Designing an antibody Fv against an acyl carrier protein

The target is an acyl carrier protein from Streptomycetaceae, possibly one domain of a larger chain. The site is an acidic patch, interspersed with leucines, that spans helices and neighbouring loops. All structures and outcomes here are predictions from a structural model, unverified by measurement.

Target sequence: MITVTTGITSTGAILERVTAMLEEKLGLLPEEVTPQARFKEDLGLDSLDMVELLTIVETELGTAVDDEVALSLATIGDVLDYLAAHRPTGAGA

Starting Fv, the first lead: VH: EVQLVESGGSVVQPGRALRLSCAASGITLSNYDMYWVRQAPGKGLEWLGYISDDGDSIYYADSVKGRFTISRDNSKNTLYLQMNSLRIEDTAVYYCAKGLDDDDGVFRGLDVWGQGTTVTVSS VL: QSVLTQPRSVSGSPGQSVTISCTGTSSGVGRLRYVSWYQQHPGKAPKFMIYDDSKRASGVPDRFSGSKSGNTASLIISGLQAEDEADYYCSSSIRGPRPVFGGGTQLTVL

Predicted structure:
Amino acid sequence: MITVTTGITSTGAILERVTAMLEEKLGLLPEEVTPQARFKEDLGLDSLDMVELLTIVETELGTAVDDEVALSLATIGDVLDYLAAHRPTGAGA
Amino acid sequence: EVQLVESGGSVVQPGRALRLSCAASGITLSNYDMYWVRQAPGKGLEWLGYISDDGDSIYYADSVKGRFTISRDNSKNTLYLQMNSLRIEDTAVYYCAKGLDDDDGVFRGLDVWGQGTTVTVSS
Amino acid sequence: QSVLTQPRSVSGSPGQSVTISCTGTSSGVGRLRYVSWYQQHPGKAPKFMIYDDSKRASGVPDRFSGSKSGNTASLIISGLQAEDEADYYCSSSIRGPRPVFGGGTQLTVL
């Protein structure tokens, strides 16, 4: 990501917001939220939890995510990478 | 008839360890997710931990994490709870229980319970 | 304190109906997912009564019913009998296979 800000700053802001939502909505601990953590195998999310996860992603994006993309999001890192690549730029700002 | 029978409860001093067993009959334990739940005197039910049918996923309540270990021995059709560093607040009746799952692994309830085994931690 | 809130006690007369509530939160560890209900007589293990919010477990009389609306699940016991005097617990999972129990409700049949 090449912006007027560094990608590290942008990634850190996304991580902080996503971490807060994961903790609040799915009960994850901060130490569980690592880029390598797999939602099902490492974090123990079931199919209902995965629906909630998708809701978190869509809230951050401001738009729906199709099923094929949702299936490709296997780790926290996958979510962060997807959000970094697809987050809306400030429309009209 | 499906039955779960807990054993191993006793009176122990704080800081000691104790191992509980849950023997199953009428079912093959390796086909089911299994749970430990306790109930302190005059108190409600408290979930302690979970072990998946294949044994690859094990989760604990925060109150016992790091002190309690769940395992299973499929050749003996038996579930275990190893309790280390016991505290007075661990005094309770301990139950094992069988999960009621669906194809997506979603928790839907505990359909078979043992009768419980009593652990008393006192000085 | 449980994140699922139940009344401490309820009472009813034989033949009447009682409702035991179980209130969760809209999100987090207290949100209601599939709700199950358990009956516990003094000195006995809990007995599985209701699952999937409203389905009766095998052998449970149809005077026991369950429902869920918004953040509140309800166990309804109609045609109350003396043997229904017991403690009742609701349960729902939080993340994956991690159940939480309500604090329990003591039902007295007068």
């Amino acid at each position: 990501m090449i912006t007027v800000t560094t990608g590290i700053t942008s990634t850190g802001a996304i991580l902080e917001r996503v971490t807060a939502m994961l903790e609040e909505k799915l009960g994850l601990l901060p130490e569980e939220v690592t880029p390598q953590a797999r939602f099902k195998e490492d974090l123990g999310l079931d199919s209902l939890d995965m629906v909630e996860l998708l809701t978190i992603v869509e809230t951050e994006l401001g738009t729906a995510v199709d099923d094929e993309v949702a299936l490709s999001l296997a780790t926290i890192g996958d979510v962060l990478d997807y959000l970094a690549a697809h987050r809306p730029t400030g429309a009209g700002a | 008839e499906v039955q779960l029978v807990e054993s191993g409860g006793s009176v122990v001093q704080p800081g000691r360890a104790l191992r509980l067993s849950c023997a199953a009959s009428g079912i093959t334990l390796s086909n089911y997710d299994m749970y430990w739940v306790r109930q302190a005197p005059g108190k409600g039910l408290e979930w302690l931990g979970y072990i998946s049918d294949d044994g690859d996923s094990i989760y604990y309540a925060d109150s016992v994490k790091g002190r309690f270990t769940i395992s299973r021995d499929n050749s003996k059709n038996t579930l275990y709870l190893q309790m280390n560093s016991l505290r007075i607040e661990d005094t309770a009746v301990y139950y094992c229980a069988k999960g009621l799952d669906d194809d997506d692994g979603v928790f839907r309830g505990l359909d078979v319970w043992g009768q419980g085994t009593t652990v008393t931690v006192s000085s | 304190q449980s994140v699922l809130t139940q009344p401490r006690s309820v009472s009813g007369s034989p033949g009447q109906s009682v409702t035991i509530s179980c209130t969760g939160t809209s999100s987090g560890v207290g949100r209601l997912r599939y709700v199950s209900w358990y009956q516990q007589h003094p000195g006995k293990a809990p007995k599985f009564m209701i699952y999937d919010d409203s389905k009766r477990a095998s052998g449970v009389p149809d005077r026991f019913s369950g429902s869920k609306s918004g953040n509140t699940a309800s166990l309804i016991i109609s045609g109350l009998q003396a043997e229904d005097e017991a403690d009742y617990y609701c349960s729902s999972s939080i993340r994956g296979p991690r159940p939480v129990f309500g604090g329990g409700t003591q039902l007295t049949v007068l």

Numbering runs sequentially along each chain. Binder residues are labelled heavy-chain or light-chain; all others are the target's.

1. Light-chain p.Pro97Arg replaces a CDR-L3 proline that grazes target Gly44. Against the current lead, predicted binding is weaker. No reliable pose emerges; perhaps the loop needs proline's rigidity.

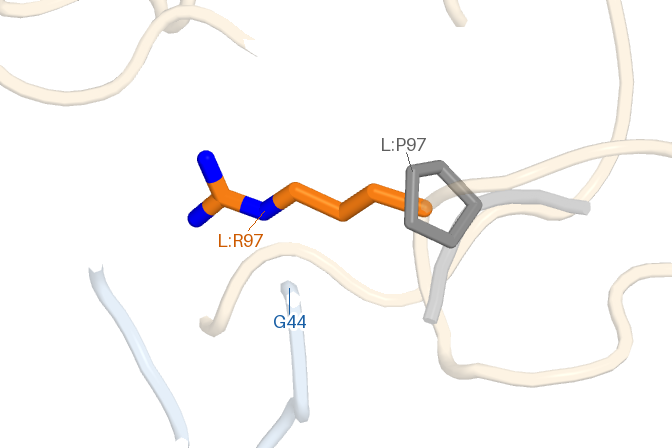
Light-chain p.Pro97Arg near Gly44, with the old side chain gray, the new one orange and target residues blue. The close-ups each come from a single predicted structure, whose polar contacts are dashed; a bond that most other predictions lack is treated as absent in the text.

2. Light-chain p.Gly96Ala adds a methyl group where the CDR-L3 backbone hydrogen-bonds to target Asp49. For this variant, the interface is predicted to bind worse. The model cannot place it confidently, and the contacts do not explain why.

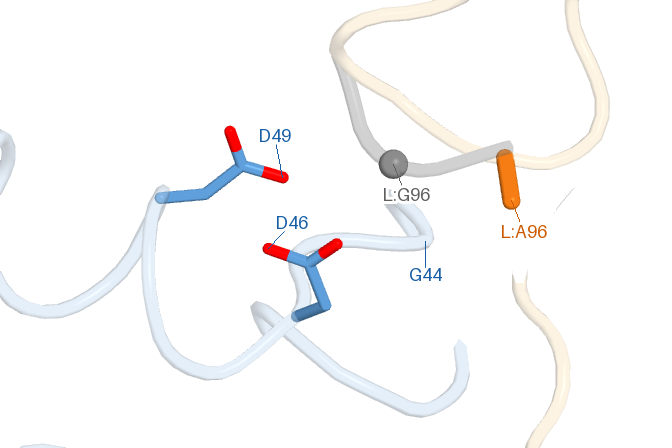
Light-chain p.Gly96Ala with target Gly44, Asp46 and Asp49.

3. Heavy-chain p.Phe107Tyr + light-chain p.Gly96Leu changes a CDR-H3 ring that brushes target Asp46 and the glycine bonded to Asp49. The variant is expected to associate less readily than the current lead. Its pose is uncertain, and either replacement could be responsible.

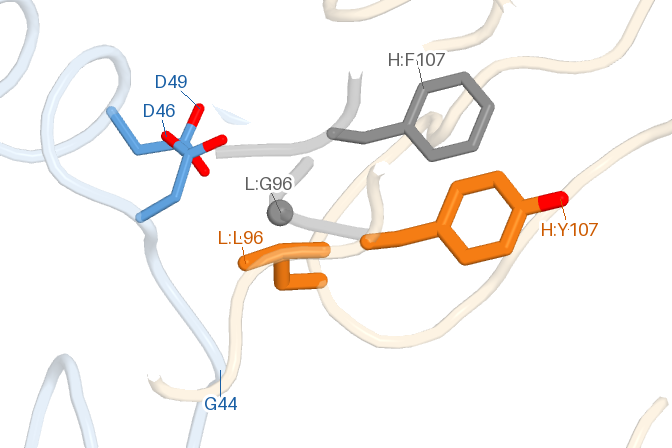
Heavy-chain p.Phe107Tyr + light-chain p.Gly96Leu with target Gly44, Asp46 and Asp49.

4. Heavy-chain p.Gly105Asp adds a carboxylate at a CDR-H3 position that only skims target Asp46. It is predicted to enhance affinity and becomes the current lead. The aspartate packs against Asp46 and Ser47 and hydrogen-bonds to both the backbone and side chain of Ser47. These bonds probably outweigh the cost of bringing negative charge to an acidic surface.

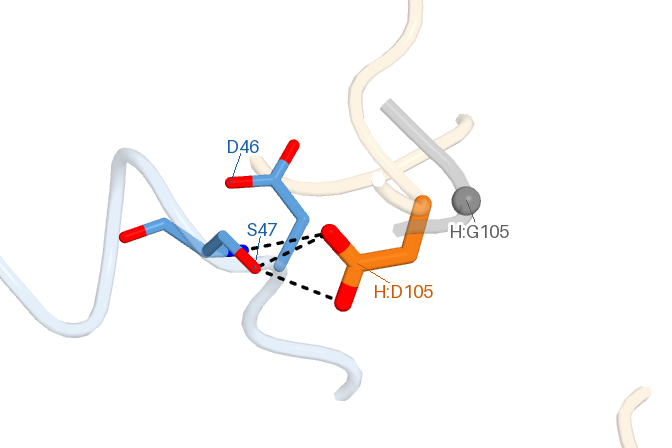
Heavy-chain p.Gly105Asp with target Asp46 and Ser47.

5. Light-chain p.Gly96Arg puts a long, positive side chain on the backbone that bonds to target Asp49. Against the current lead, predicted binding is about equivalent, and the lead stays. The backbone now bonds to Gly44's backbone instead. Light-chain Arg31 gains a salt bridge to Glu52, while light-chain Ile94 and Arg95 gain contacts with Leu26. This rearrangement may offset the lost bond, so size alone cannot explain the alanine result.

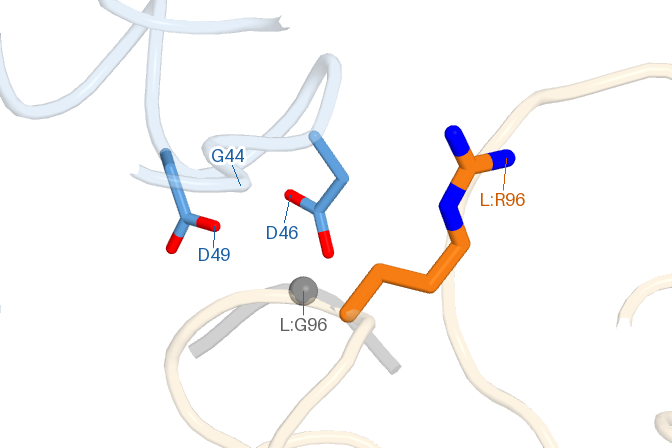
Light-chain p.Gly96Arg with target Gly44, Asp46 and Asp49.

6. Light-chain p.Arg95Ile replaces a CDR-L3 arginine that hydrogen-bonds to the backbones of target Gly27 and Leu43, packs against Leu28 and forms a salt bridge with Glu32. The interface is predicted to bind far worse. No dependable pose remains, probably because isoleucine offers neither charge nor side-chain hydrogen bonds.

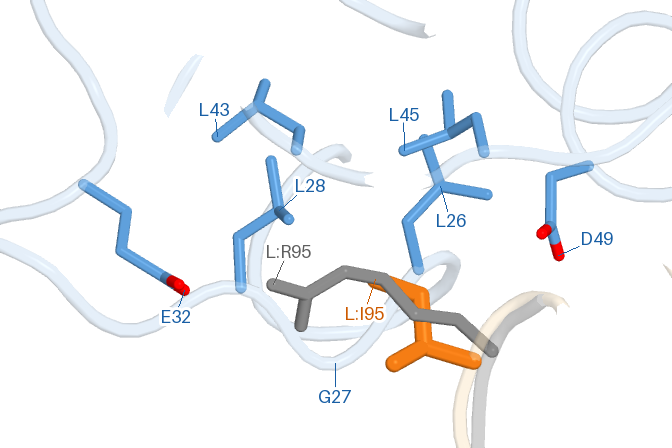
Light-chain p.Arg95Ile laid onto the earlier design's pose, near target Gly27, Leu28, Glu32 and Leu43.

7. Light-chain p.Gly96Ala + p.Arg98Ser alters the glycine bonded to target Asp49 and a CDR-L3 arginine that lightly touches Leu43 and Gly44. The variant is expected to associate far less readily than the current lead. Its placement is unresolved. Alanine alone is unfavorable in design 2, and losing a positive charge may add to the cost.

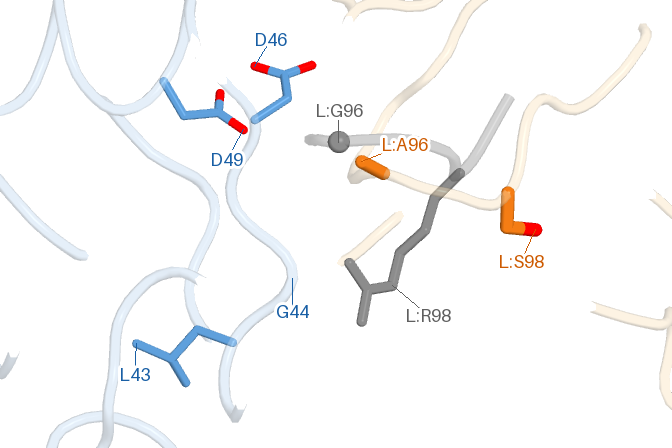
Light-chain p.Gly96Ala + p.Arg98Ser with target Leu43, Gly44, Asp46 and Asp49.

8. Light-chain p.Arg95Tyr puts an aromatic ring in place of the arginine linking target Gly27, Leu28, Glu32 and Leu43. It is predicted to reduce affinity sharply. The model finds no convincing pose. As with isoleucine, bulk seems a poor substitute for a charged group that donates several hydrogen bonds.

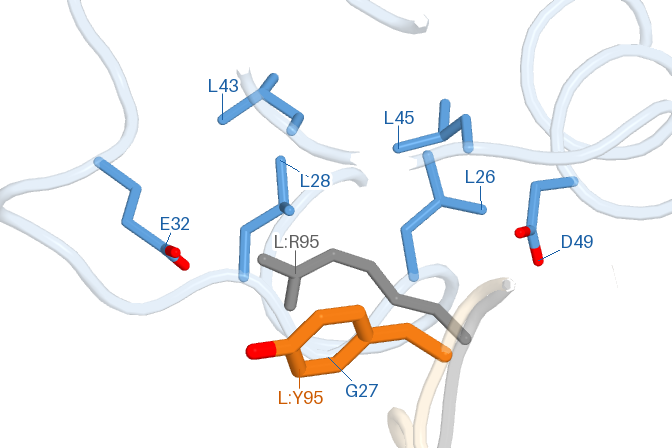
Light-chain p.Arg95Tyr laid onto the earlier design's pose, near target Gly27, Leu28, Glu32 and Leu43.

9. Light-chain p.Tyr34Phe removes the hydroxyl from a CDR-L1 ring resting on target Leu48. Against the current lead, predicted binding is about equivalent, so tyrosine stays. Phenylalanine keeps the contact, suggesting that the ring does the work.

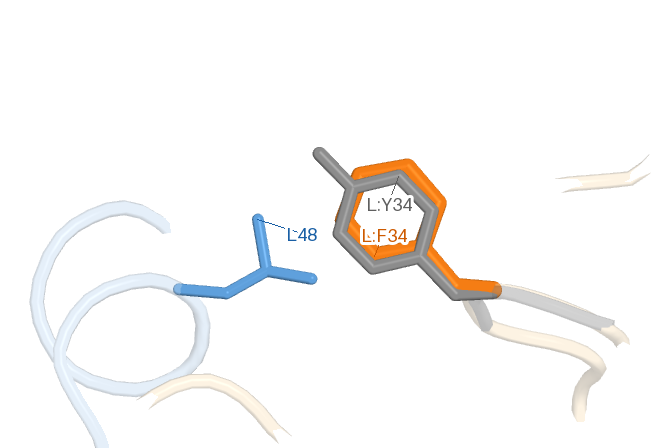
Light-chain p.Tyr34Phe with target Leu48.

10. Light-chain p.Gly28Asn + p.Gly96Pro replaces two glycines whose backbones hydrogen-bond to the target, one from CDR-L1 to Glu24's backbone and the other to Asp49. The interface is predicted to bind far worse. No trustworthy pose results. Proline lacks a backbone NH and asparagine is less flexible than glycine, so either could disrupt a bond.

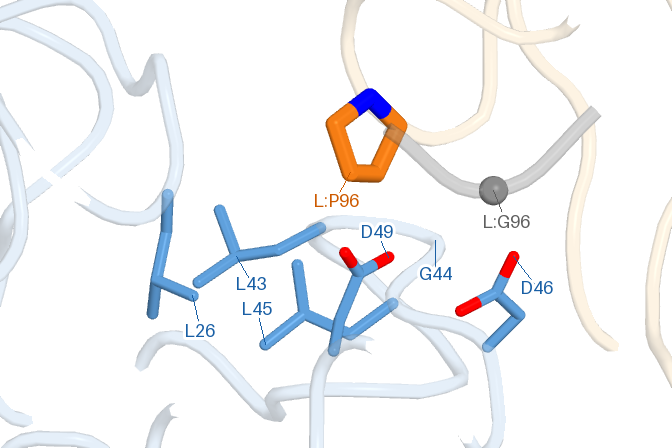
Light-chain p.Gly96Pro with target Leu26, Gly44, Asp46 and Asp49.

11. Heavy-chain p.Asp56Asn + p.Asp105Ser changes a CDR-H2 residue with no steady target contact and the aspartate bonded to Ser47. The variant is expected to associate far less readily than the current lead. It cannot be positioned reliably. Loss of the Ser47 bonds is a plausible cause, but neither replacement is tested alone.

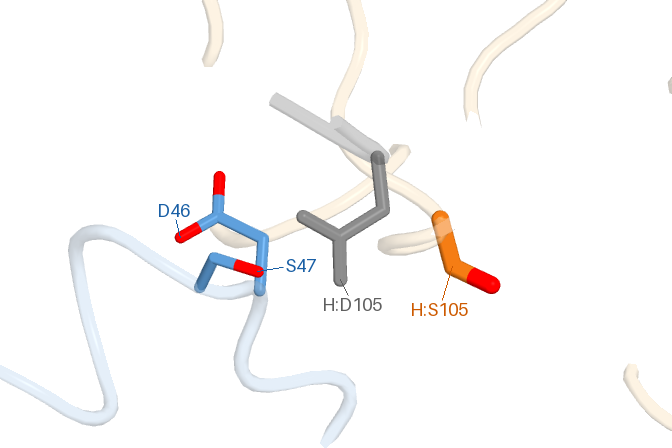
Heavy-chain p.Asp105Ser with target Asp46 and Ser47.

12. Light-chain p.Arg33Met replaces a CDR-L1 arginine that forms salt bridges with target Asp46 and Asp49. It is predicted to reduce affinity greatly. The pose becomes uncertain. Methionine is long but neutral, which suggests that this pair of acids needs a positive partner.

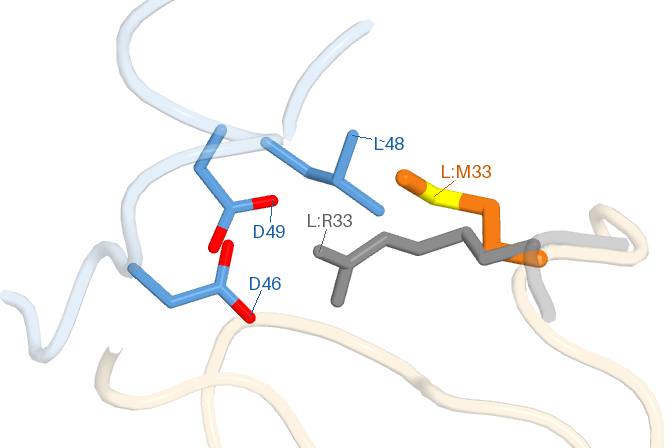
Light-chain p.Arg33Met laid onto the earlier design's pose, near target Asp46, Leu48 and Asp49.

13. Heavy-chain p.Val106Pro changes a CDR-H3 valine lying against target Leu48. Against the current lead, predicted binding is about equivalent, and valine is kept. Proline preserves the contact, while heavy-chain Asp105 now lies close to the like-charged Asp46. Either compact, nonpolar side chain apparently serves.

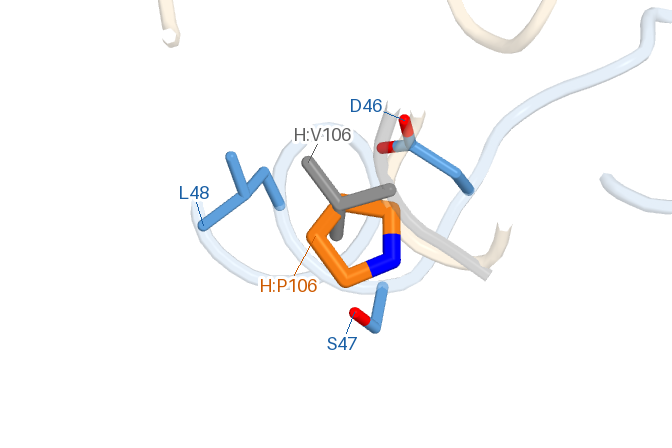
Heavy-chain p.Val106Pro with target Asp46, Ser47 and Leu48.

14. Heavy-chain p.Tyr59Phe + light-chain p.Ser27Gly trims a CDR-H2 tyrosine that grazes target Lys40, Glu41 and Gly44, and a CDR-L1 serine packed against Glu24. The interface is predicted to bind better, and this design becomes the current lead. The phenylalanine packs against Asp42, Leu43 and Gly44, the glycine has no steady contact, and light-chain Pro97 settles onto Gly44. Losing the tyrosine hydroxyl may let the ring sit closer, though neither replacement can be credited alone.

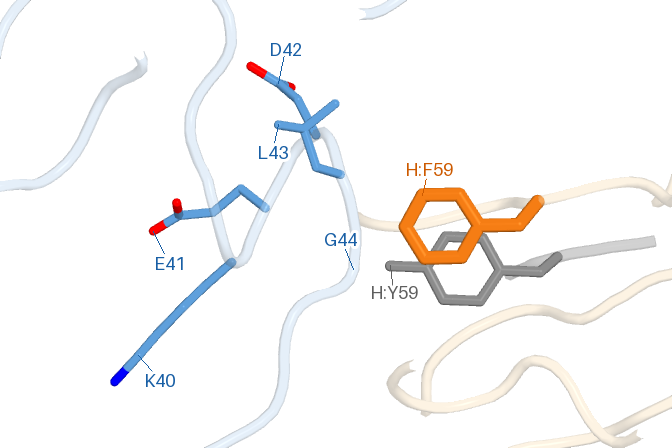
Heavy-chain p.Tyr59Phe with target Lys40, Glu41, Asp42, Leu43 and Gly44.

15. Heavy-chain p.Ser57Ile replaces a CDR-H2 serine that hydrogen-bonds to the backbone of target Glu41. The variant is expected to associate more readily and becomes the current lead. Isoleucine packs against Glu41, and the backbone of heavy-chain Phe107 gains a hydrogen bond to Asp46. Together these plausibly repay the lost serine bond.

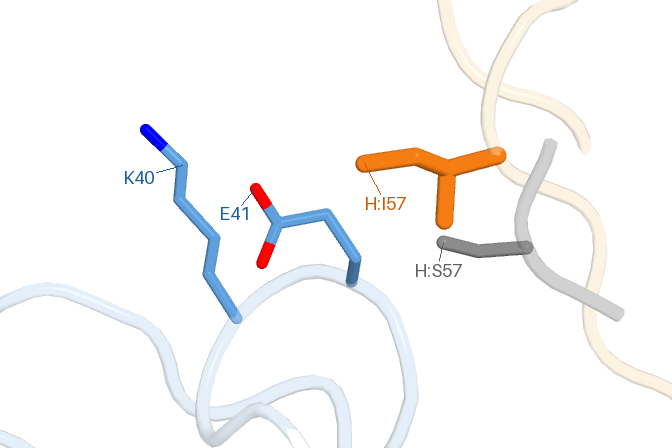
Heavy-chain p.Ser57Ile with target Lys40 and Glu41.

16. Heavy-chain p.Phe59Asn + light-chain p.Pro97Ile replaces two rings packed against target Gly44, the first also touching Asp42. The pair is predicted to reduce affinity sharply and is not kept. No credible pose is found. Packing around Gly44 probably suffers, but the two effects cannot be separated.

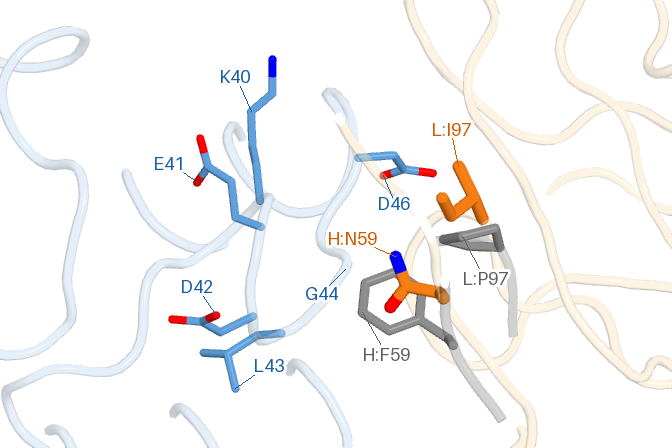
Heavy-chain p.Phe59Asn + light-chain p.Pro97Ile with target Glu41, Asp42, Leu43 and Gly44.

The best overall is design 15, carrying heavy-chain p.Ser57Ile + p.Tyr59Phe + p.Gly105Asp and light-chain p.Ser27Gly. It is predicted to bind far better than the starting Fv, although its modelled interface is only moderately confident.

Final sequence: VH: EVQLVESGGSVVQPGRALRLSCAASGITLSNYDMYWVRQAPGKGLEWLGYISDDGDIIFYADSVKGRFTISRDNSKNTLYLQMNSLRIEDTAVYYCAKGLDDDDDVFRGLDVWGQGTTVTVSS VL: QSVLTQPRSVSGSPGQSVTISCTGTSGGVGRLRYVSWYQQHPGKAPKFMIYDDSKRASGVPDRFSGSKSGNTASLIISGLQAEDEADYYCSSSIRGPRPVFGGGTQLTVL

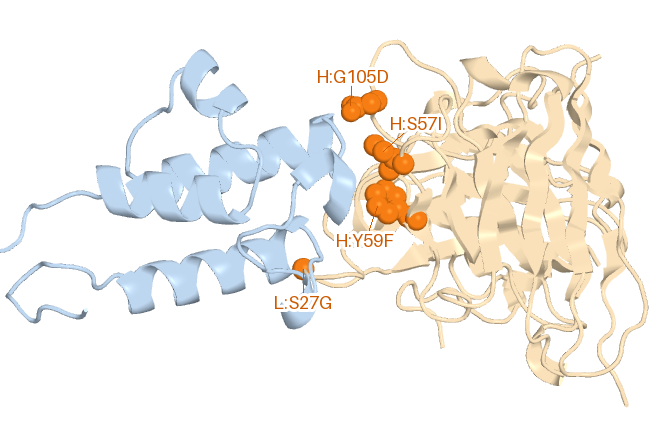
The whole final complex, with the target pale blue, the binder pale orange and side chains that differ from the start as orange spheres.

The predictions favor positive charge at specific sites: light-chain Arg95 for target Glu32 and the nearby backbone, and light-chain Arg33 for Asp46 and Asp49. Light-chain Arg31 also pairs with Asp49 but is untested. Ser47 suits a hydrogen-bond acceptor, heavy-chain Asp105, despite the acidic surroundings.

They also favor nonpolar packing, with heavy-chain Ile57 against Glu41, and heavy-chain Phe59 and light-chain Pro97 against Gly44. Leu48 accepts tyrosine or phenylalanine at light-chain 34, and valine or proline at heavy-chain 106.

The predictions argue against neutral replacements of light-chain Arg33 or Arg95, and against replacing light-chain Pro97, even with arginine. At light-chain 96 they favor keeping glycine, with arginine the only tested alternative that holds level.